# A nanobody on the helices of a Holdemania HEAT repeat protein

The surface this nanobody covers belongs to a HEAT repeat protein from Holdemania and is mostly helical. One helix presents a hydrophobic patch of alanine, proline, phenylalanine and leucine, with a glutamate right beside it. Neighbouring helices and short loops extend the site and add several glutamines.

Target sequence: MNPIEAQIEELKNKDQKTAYQALKHLLAISETRAEVSYYFDKFVMLLQDPQSYVRTRGLLLIAANARWVKEKTCAAALPFCLELIQDPKPITRRQCIQALPSLRAAHPSLKPSILAALTGAQIQDVPETMQRLIAKDIQKTMQAIQTQSAEENRNESL

Starting nanobody (VHH, 117 residues): QLQLVESGGGLVQAGGSLRLSCTASGSTVRQGWFRQGPGKEREFVASIVVDGGSIYYVDSVKGRFTISRDNAKNTLYLQMNSLKSEDTAVYYCAAIEVVKGIYIRHWGKGTRVTVSS

Here is the predicted structure of the unmutated complex.
Amino acid sequence: MNPIEAQIEELKNKDQKTAYQALKHLLAISETRAEVSYYFDKFVMLLQDPQSYVRTRGLLLIAANARWVKEKTCAAALPFCLELIQDPKPITRRQCIQALPSLRAAHPSLKPSILAALTGAQIQDVPETMQRLIAKDIQKTMQAIQTQSAEENRNESL
Amino acid sequence: QLQLVESGGGLVQAGGSLRLSCTASGSTVRQGWFRQGPGKEREFVASIVVDGGSIYYVDSVKGRFTISRDNAKNTLYLQMNSLKSEDTAVYYCAAIEVVKGIYIRHWGKGTRVTVSS
Repeated sequence: MNPIEAQIEELKNKDQKTAYQALKHLLAISETRAEVSYYFDKFVMLLQDPQSYVRTRGLLLIAANARWVKEKTCAAALPFCLELIQDPKPITRRQCIQALPSLRAAHPSLKPSILAALTGAQIQDVPETMQRLIAKDIQKTMQAIQTQSAEENRNESL
Repeated sequence: QLQLVESGGGLVQAGGSLRLSCTASGSTVRQGWFRQGPGKEREFVASIVVDGGSIYYVDSVKGRFTISRDNAKNTLYLQMNSLKSEDTAVYYCAAIEVVKGIYIRHWGKGTRVTVSS
């Protein structure tokens, strides 16, 4: 079995420490090399898992590997990521929203879909303390994406 | 509100086959199947993207189960072949609806599949 494949299988391990170590290893590889991105479809499958921790691990790996895959591949995964904005677990919503700038940075064409989902996000179905945190995350994420666009417009003018 | 109506569950001998159906009352962008076995947590089984047709399976069912859609009937199917006792579970249909940019997940009530040896 390929070592990367073996680590991906551990992402669903019931032992949270084992699953977390596998995630850290895969993320570290993803910083400098593209080999983890060959399994992008497996990360999309993790976003469909009934366990919130598994969905989060898939999300983080998609964000870390978005720069290694073609725009079309990332665009096909984006709806699965945007579903997590309405996730039953408020912590998963926050992690999704915080990851969206990385997806937009890798593929600027995703900006309209990301902004539409953030603008339409409903937060009334979580506790009030979490509503305030999620609203702040949305505001910060939209601001980060606007900053990315401004920097790209300056670079294109050169 | 989007409604999902499942059917096709039942009792079957190991090695046998069943076909599950799930009809949605409105438009969806993705549909899928989950299952929950006795004493187990719910697990993902398969999904299909309505437009473009991307299909995902959990490894334990690859080659044995086939997910498909009849778009005209807005109906999702799961053809389950070579059934094993481990496949015994309540099978749930799930669907994703998009309303004004918001992704909403809906669940069916489930249909029971029992595989006897």

All structures and binding effects here are computed, not measured. Residues are numbered sequentially along each chain, not by an antibody scheme. Each mutant is built on the best design so far, the current lead, and compared with it.

## The CDR3 loop and its neighbours

Are G101F and Y103F together positive, negative or null for affinity?

Prediction: Strongly negative, most likely. In the starting binder's CDR3, Tyr103 rests against the target's Pro79, Leu82 and Glu83, while Gly101 grazes target Ala117. The mutant cannot be placed reliably on the target. Either the lost hydroxyl or a bulky ring in place of a flexible glycine could be responsible.

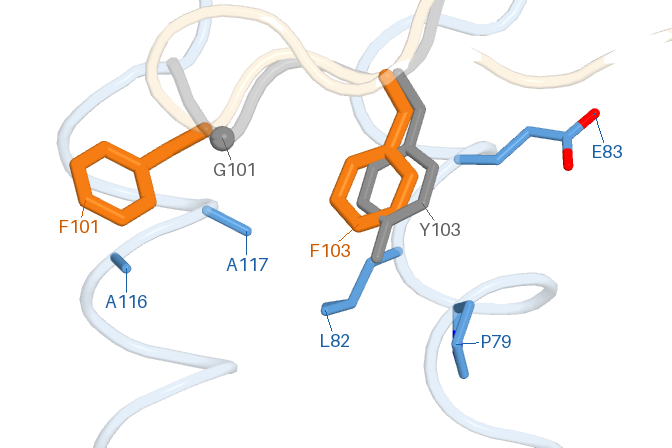
G101F and Y103F near target Pro79, Leu82, Glu83 and Ala117, with old side chains in gray, new ones in orange and target residues in blue. These views use one predicted model apiece and draw its polar contacts as dashes; the text counts only contacts that most of the models share.

Do G52T and I102R leave the nanobody binding better or worse than the current lead?

Prediction: Better, and both changes carry forward. Binder Ile102 lies against the target's Gln86, Gly120 and Gln122. Arg102 keeps both glutamine contacts, and its long, polar-tipped side chain may suit those amides. In CDR2, Thr52 brushes target Ala76, where glycine has no steady contact. Neither change can be credited alone.

Elsewhere, binder Ser47 meets target Phe80, and binder Arg105 takes over its hydrogen bond to target Gln48. The binder's Phe34 and Arg42 lose their packing against target Pro50.

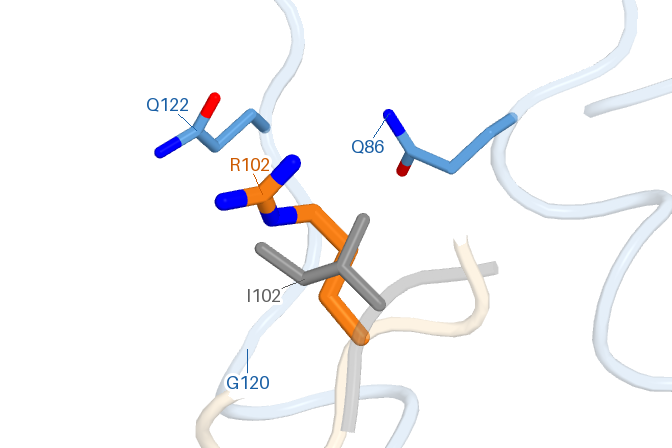
I102R beside target Gln86, Gly120 and Gln122.

How would R102Q with Y103R change the binder's engagement with the target?

Prediction: The pair weakens engagement greatly. In the current lead, Arg102 meets the target's Gln86 and Gln122, and Tyr103 spans the target's Pro79, Leu82, Glu83 and Ala117. No convincing bound arrangement emerges for the mutant. Arginine may be a poor substitute for a ring on this largely nonpolar patch, even with a glutamate nearby.

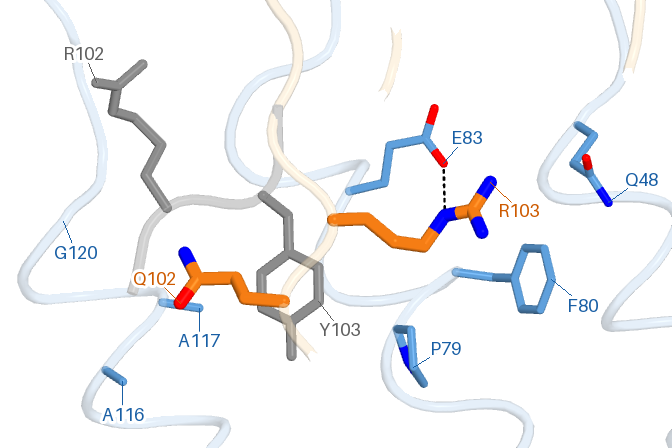
R102Q and Y103R, with target residues including Pro79, Phe80, Glu83 and Gly120.

Is the mutant with R30G and Y103N an improvement over the current lead?

Prediction: No, it's a long step backward, and its position on the target is uncertain. Binder Arg30, in CDR1, leans on target Phe80 and forms a salt bridge with target Glu83. Glycine removes that side chain, while asparagine offers much less surface than the binder's Tyr103. The two effects cannot be separated here.

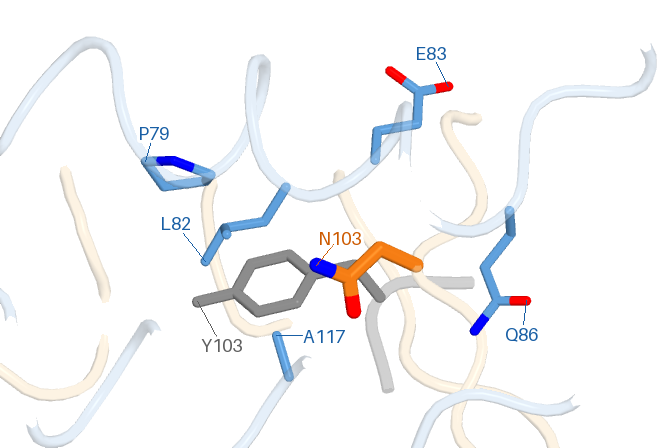
Y103N among target Pro79, Leu82, Glu83, Gln86 and Ala117.

Do G101W and Y103R push the binder's affinity up or down?

Prediction: Down, by a lot. Binder Gly101 only skims the target's Ala116 and Ala117, and tryptophan may crowd that helix or distort the loop. The binder also gives up the Tyr103 ring. With no dependable model of the complex, either explanation remains an inference.

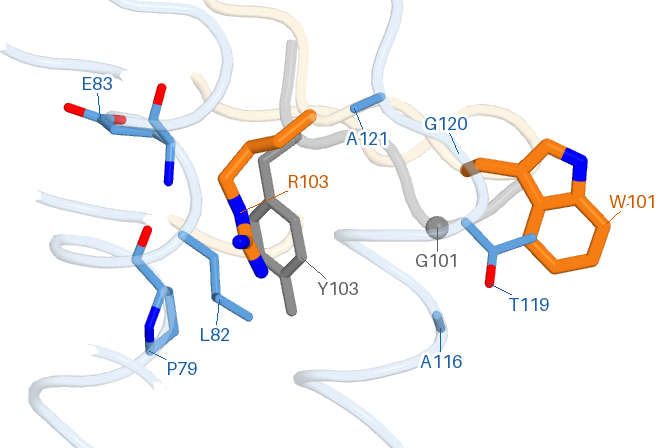
G101W and Y103R, laid onto the current lead's pose, near target Pro79, Leu82, Glu83 and Ala116.

## The base of CDR2

If the binder carried S47Y, would its binding get stronger?

Prediction: No, it would weaken sharply. The binder's small Ser47 sits against target Phe80, and with tyrosine there the nanobody finds no well-defined fit. An aromatic partner for phenylalanine sounds attractive, but there is probably too little room for it.

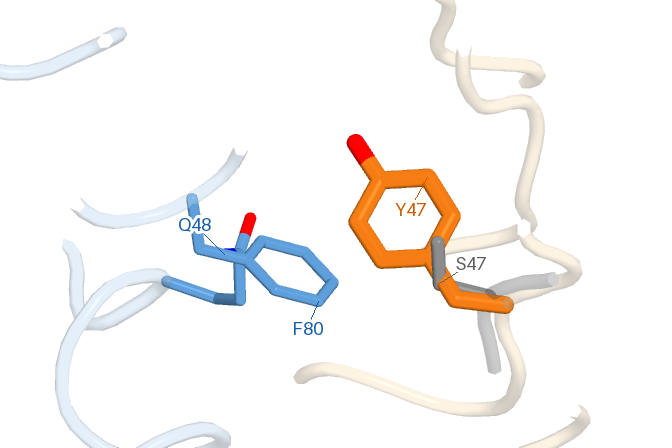
S47Y next to target Gln48 and Phe80.

## Where CDR3 meets the target's glutamines

Does R102Q alone rate as positive, negative or null for affinity?

Prediction: Negative, most likely. Binder Gln102 keeps the contact with target Gln122 but loses the one with Gln86, perhaps because it has less reach than arginine. This setback is milder than that of R102Q with Y103R, which points to Y103R as the source of that pair's additional loss.

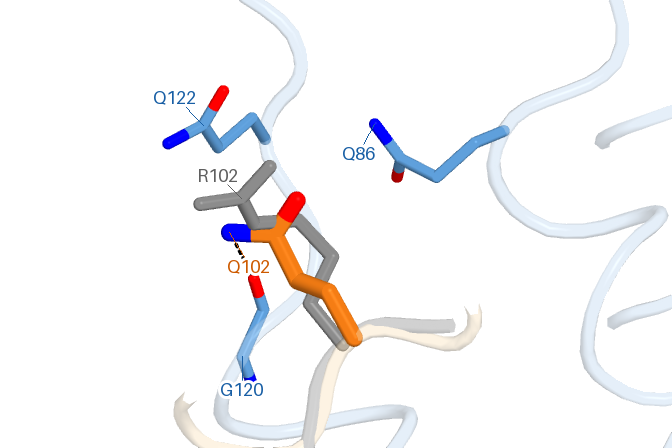
R102Q with target Gln86, Gly120 and Gln122.

With R102N and Y103V, does the nanobody bind better or worse than the current lead?

Prediction: Much worse, with no trustworthy placement on the target. Both binder side chains get shorter. Asparagine may fall short of the target's Gln86 and Gln122, and valine is unlikely to cover the patch between the target's Pro79 and Ala117 as tyrosine does.

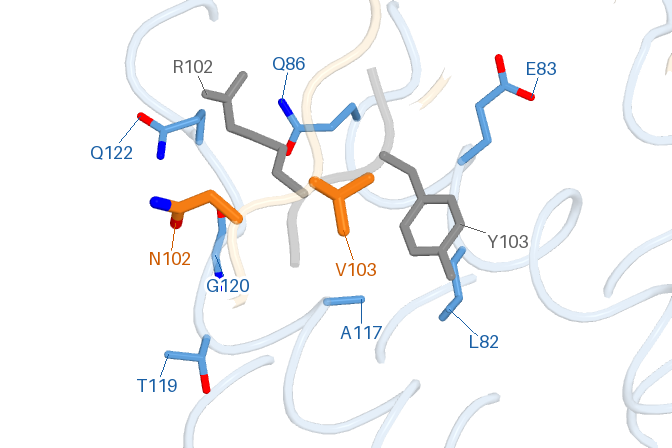
R102N and Y103V near target Leu82, Glu83, Gln86, Ala117 and Gln122.

What would R102L do to the binder's engagement with the target?

Prediction: It weakens engagement severely. Leucine takes away the polar tip that binder Arg102 brings to the target's Gln86 and Gln122, and no clear binding mode remains. Lost polarity is not a full explanation, since the starting design docks with isoleucine here. Shape may matter, but the contacts don't settle it.

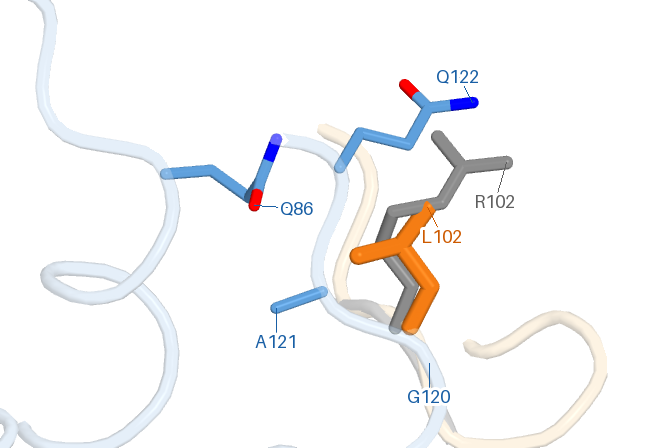
R102L beside target Gln86, Gly120, Ala121 and Gln122.

## The loops around the central helix

Do Q31M and S54V improve on the current lead for binding the target?

Prediction: Yes, an improvement, and this mutant becomes the current lead. In the binder's CDR2, Ser54 makes only glancing contact with target Ala76, whereas Val54 settles against it, a natural match of small nonpolar groups. Binder position 31 has no steady target contact as glutamine or methionine, though an indirect contribution is possible.

Binder Arg105 also gains packing against target Glu83, while binder Val49 and Arg102 ease away from target Phe80 and Gln86, respectively.

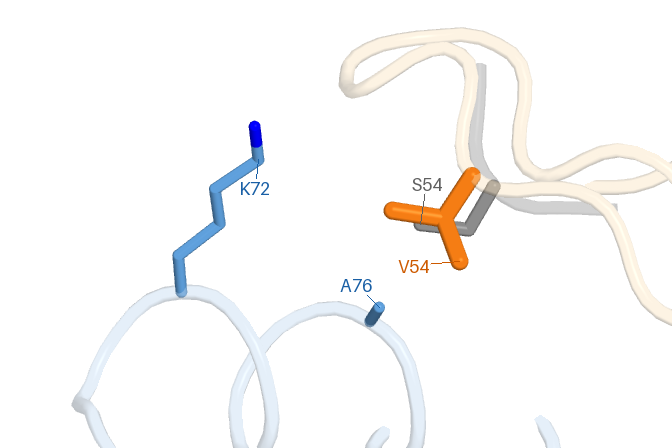
S54V with target Lys72 and Ala76.

Which way do V29A and Y103W push affinity, up or down?

Prediction: Far down. Binder Val29 lightly touches target Pro79, which binder Tyr103 also contacts, so both changes affect the same patch. The mutant has no reliable bound structure. Tryptophan may be too large for the tyrosine's site, but trimming the valine could matter as well.

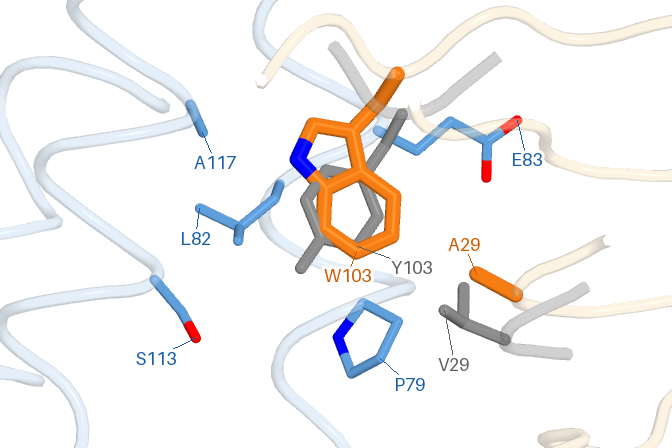
V29A and Y103W near target Pro79, Leu82, Glu83, Ser113 and Ala117.

Would binding get stronger if the binder carried S47P and R105K?

Prediction: No, it would become much weaker, and the docking is unresolved. Binder Arg105 hydrogen-bonds to target Gln48 while forming a salt bridge with target Glu83. Lysine keeps the charge but may not serve both partners. Proline in place of binder Ser47, against target Phe80, could also disturb the backbone at the base of CDR2.

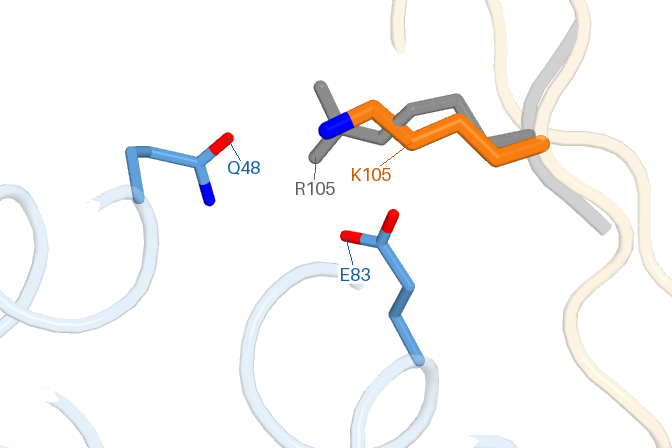
R105K, laid onto the current lead's pose, with target Gln48 and Glu83.

Is V54L with R102N positive, negative or null for affinity?

Prediction: Very negative, most likely. In the current lead, Val54 fits against target Ala76, and Arg102 lies along the target's Gly120, Ala121 and Gln122. Leucine may overfill the first site, or asparagine may underfill the second. The modelled complex is too uncertain to say which.

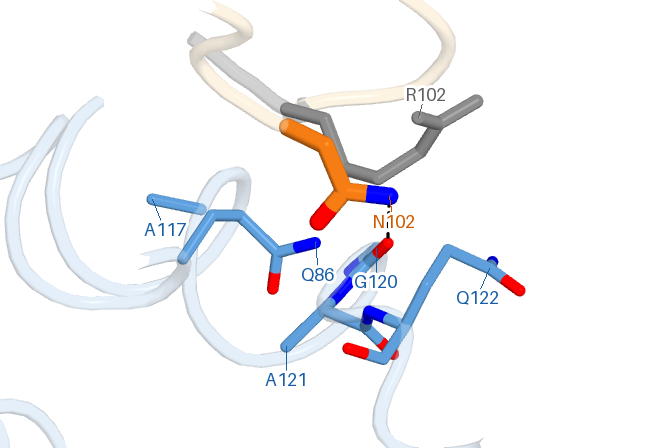
R102N among target Gln86, Ala117, Gly120, Ala121 and Gln122.

Does R30A leave the nanobody binding better or worse than the current lead?

Prediction: Much better, and the change is kept. Binder Ala30 still contacts target Phe80 but gives up arginine's salt bridge to Glu83. Around it, binder Val29 now presses on target Pro79, and binder Val49 on target Ala76 and Phe80, although binder Tyr56 loses its contact with that ring.

The smaller side chain plausibly lets the nonpolar surfaces close together. The lost salt bridge may cost little because binder Arg105 already pairs with target Glu83.

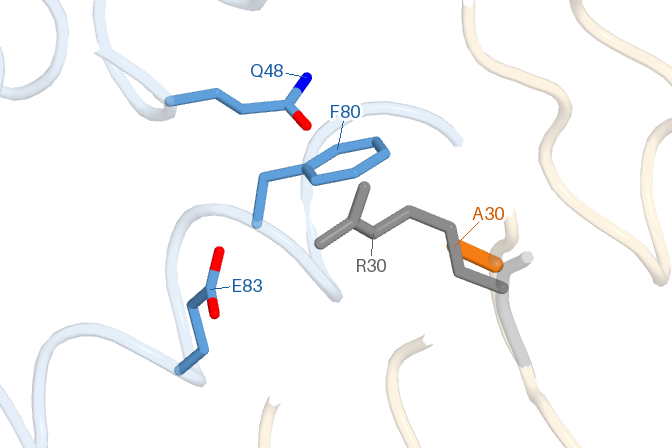
R30A with target Gln48, Phe80 and Glu83.

## The outer edge of CDR3

How would K100S change the binder's engagement with the target?

Prediction: It leaves engagement about unchanged, so the current lead stays. Binder Lys100 just brushes target Gly120, and serine makes similarly faint contact with the target's Ala116 and Gly120. Neither side chain seems to contribute much.

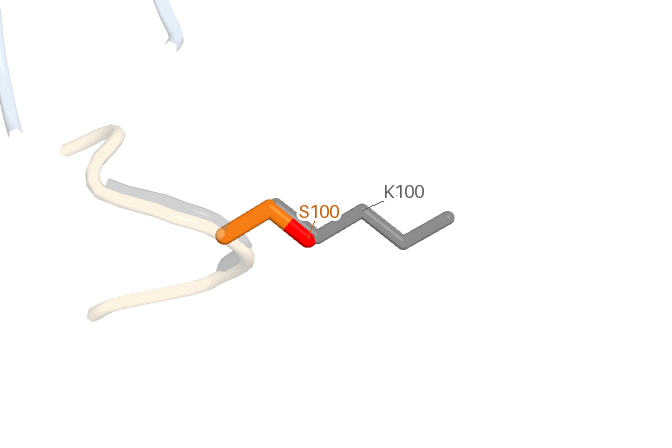
K100S, with no target residue close enough to be drawn.

## The whole interface

The best design of the series carries R30A, Q31M, G52T, S54V and I102R. It is predicted to bind far better than the starting nanobody, and its interface is modelled with confidence.

Its sequence: QLQLVESGGGLVQAGGSLRLSCTASGSTVAMGWFRQGPGKEREFVASIVVDTGVIYYVDSVKGRFTISRDNAKNTLYLQMNSLKSEDTAVYYCAAIEVVKGRYIRHWGKGTRVTVSS

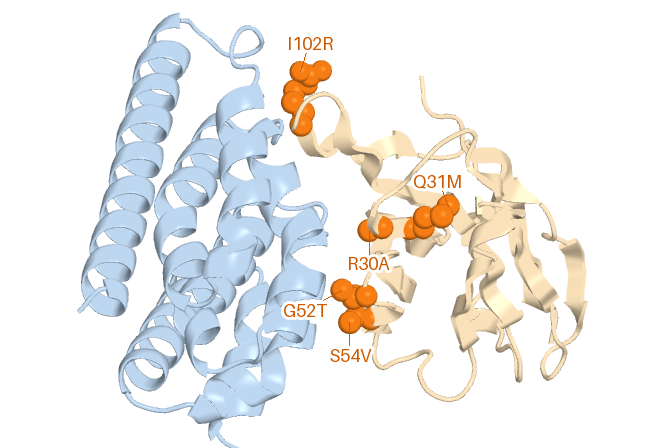
The whole final complex, with the target in pale blue, the binder in pale orange and side chains that differ from the start as orange spheres.

## What this target wants from a binder

The predictions favor close nonpolar packing over the target's Ala76, Pro79 and Phe80, supplied by the binder's Val29, Ala30, Val49, Val54 and Ile96. The clearest lesson is at binder position 30, where alanine does much better than a salt-bridging arginine. Val54 and Thr52 are supported only as members of paired changes.

In the binder's CDR3, the predictions favor tyrosine at 103, against the target's Pro79, Leu82, Glu83 and Ala117. Every mutant replacing it fares far worse, though each carries a second change. Arginine is preferred to glutamine or leucine at binder position 102, beside the target's Gln86 and Gln122. Binder Arg105 links the target's Gln48 and Glu83, while binder position 100 accepts lysine or serine.

The binder's Phe34, Phe44 and Tyr56 cover the target helix bearing Val44, Met45 and Gln48. Binder Glu41 hydrogen-bonds to target Gln51, and binder Asp59 pairs with target Lys42. These binder positions are not varied here, so their preferences remain open.

The predictions argue against tyrosine at binder position 47 and leucine at 102. Less directly, because the evidence comes from paired changes, they also discourage large rings at 101, proline at 47, lysine at 105 and asparagine at 102.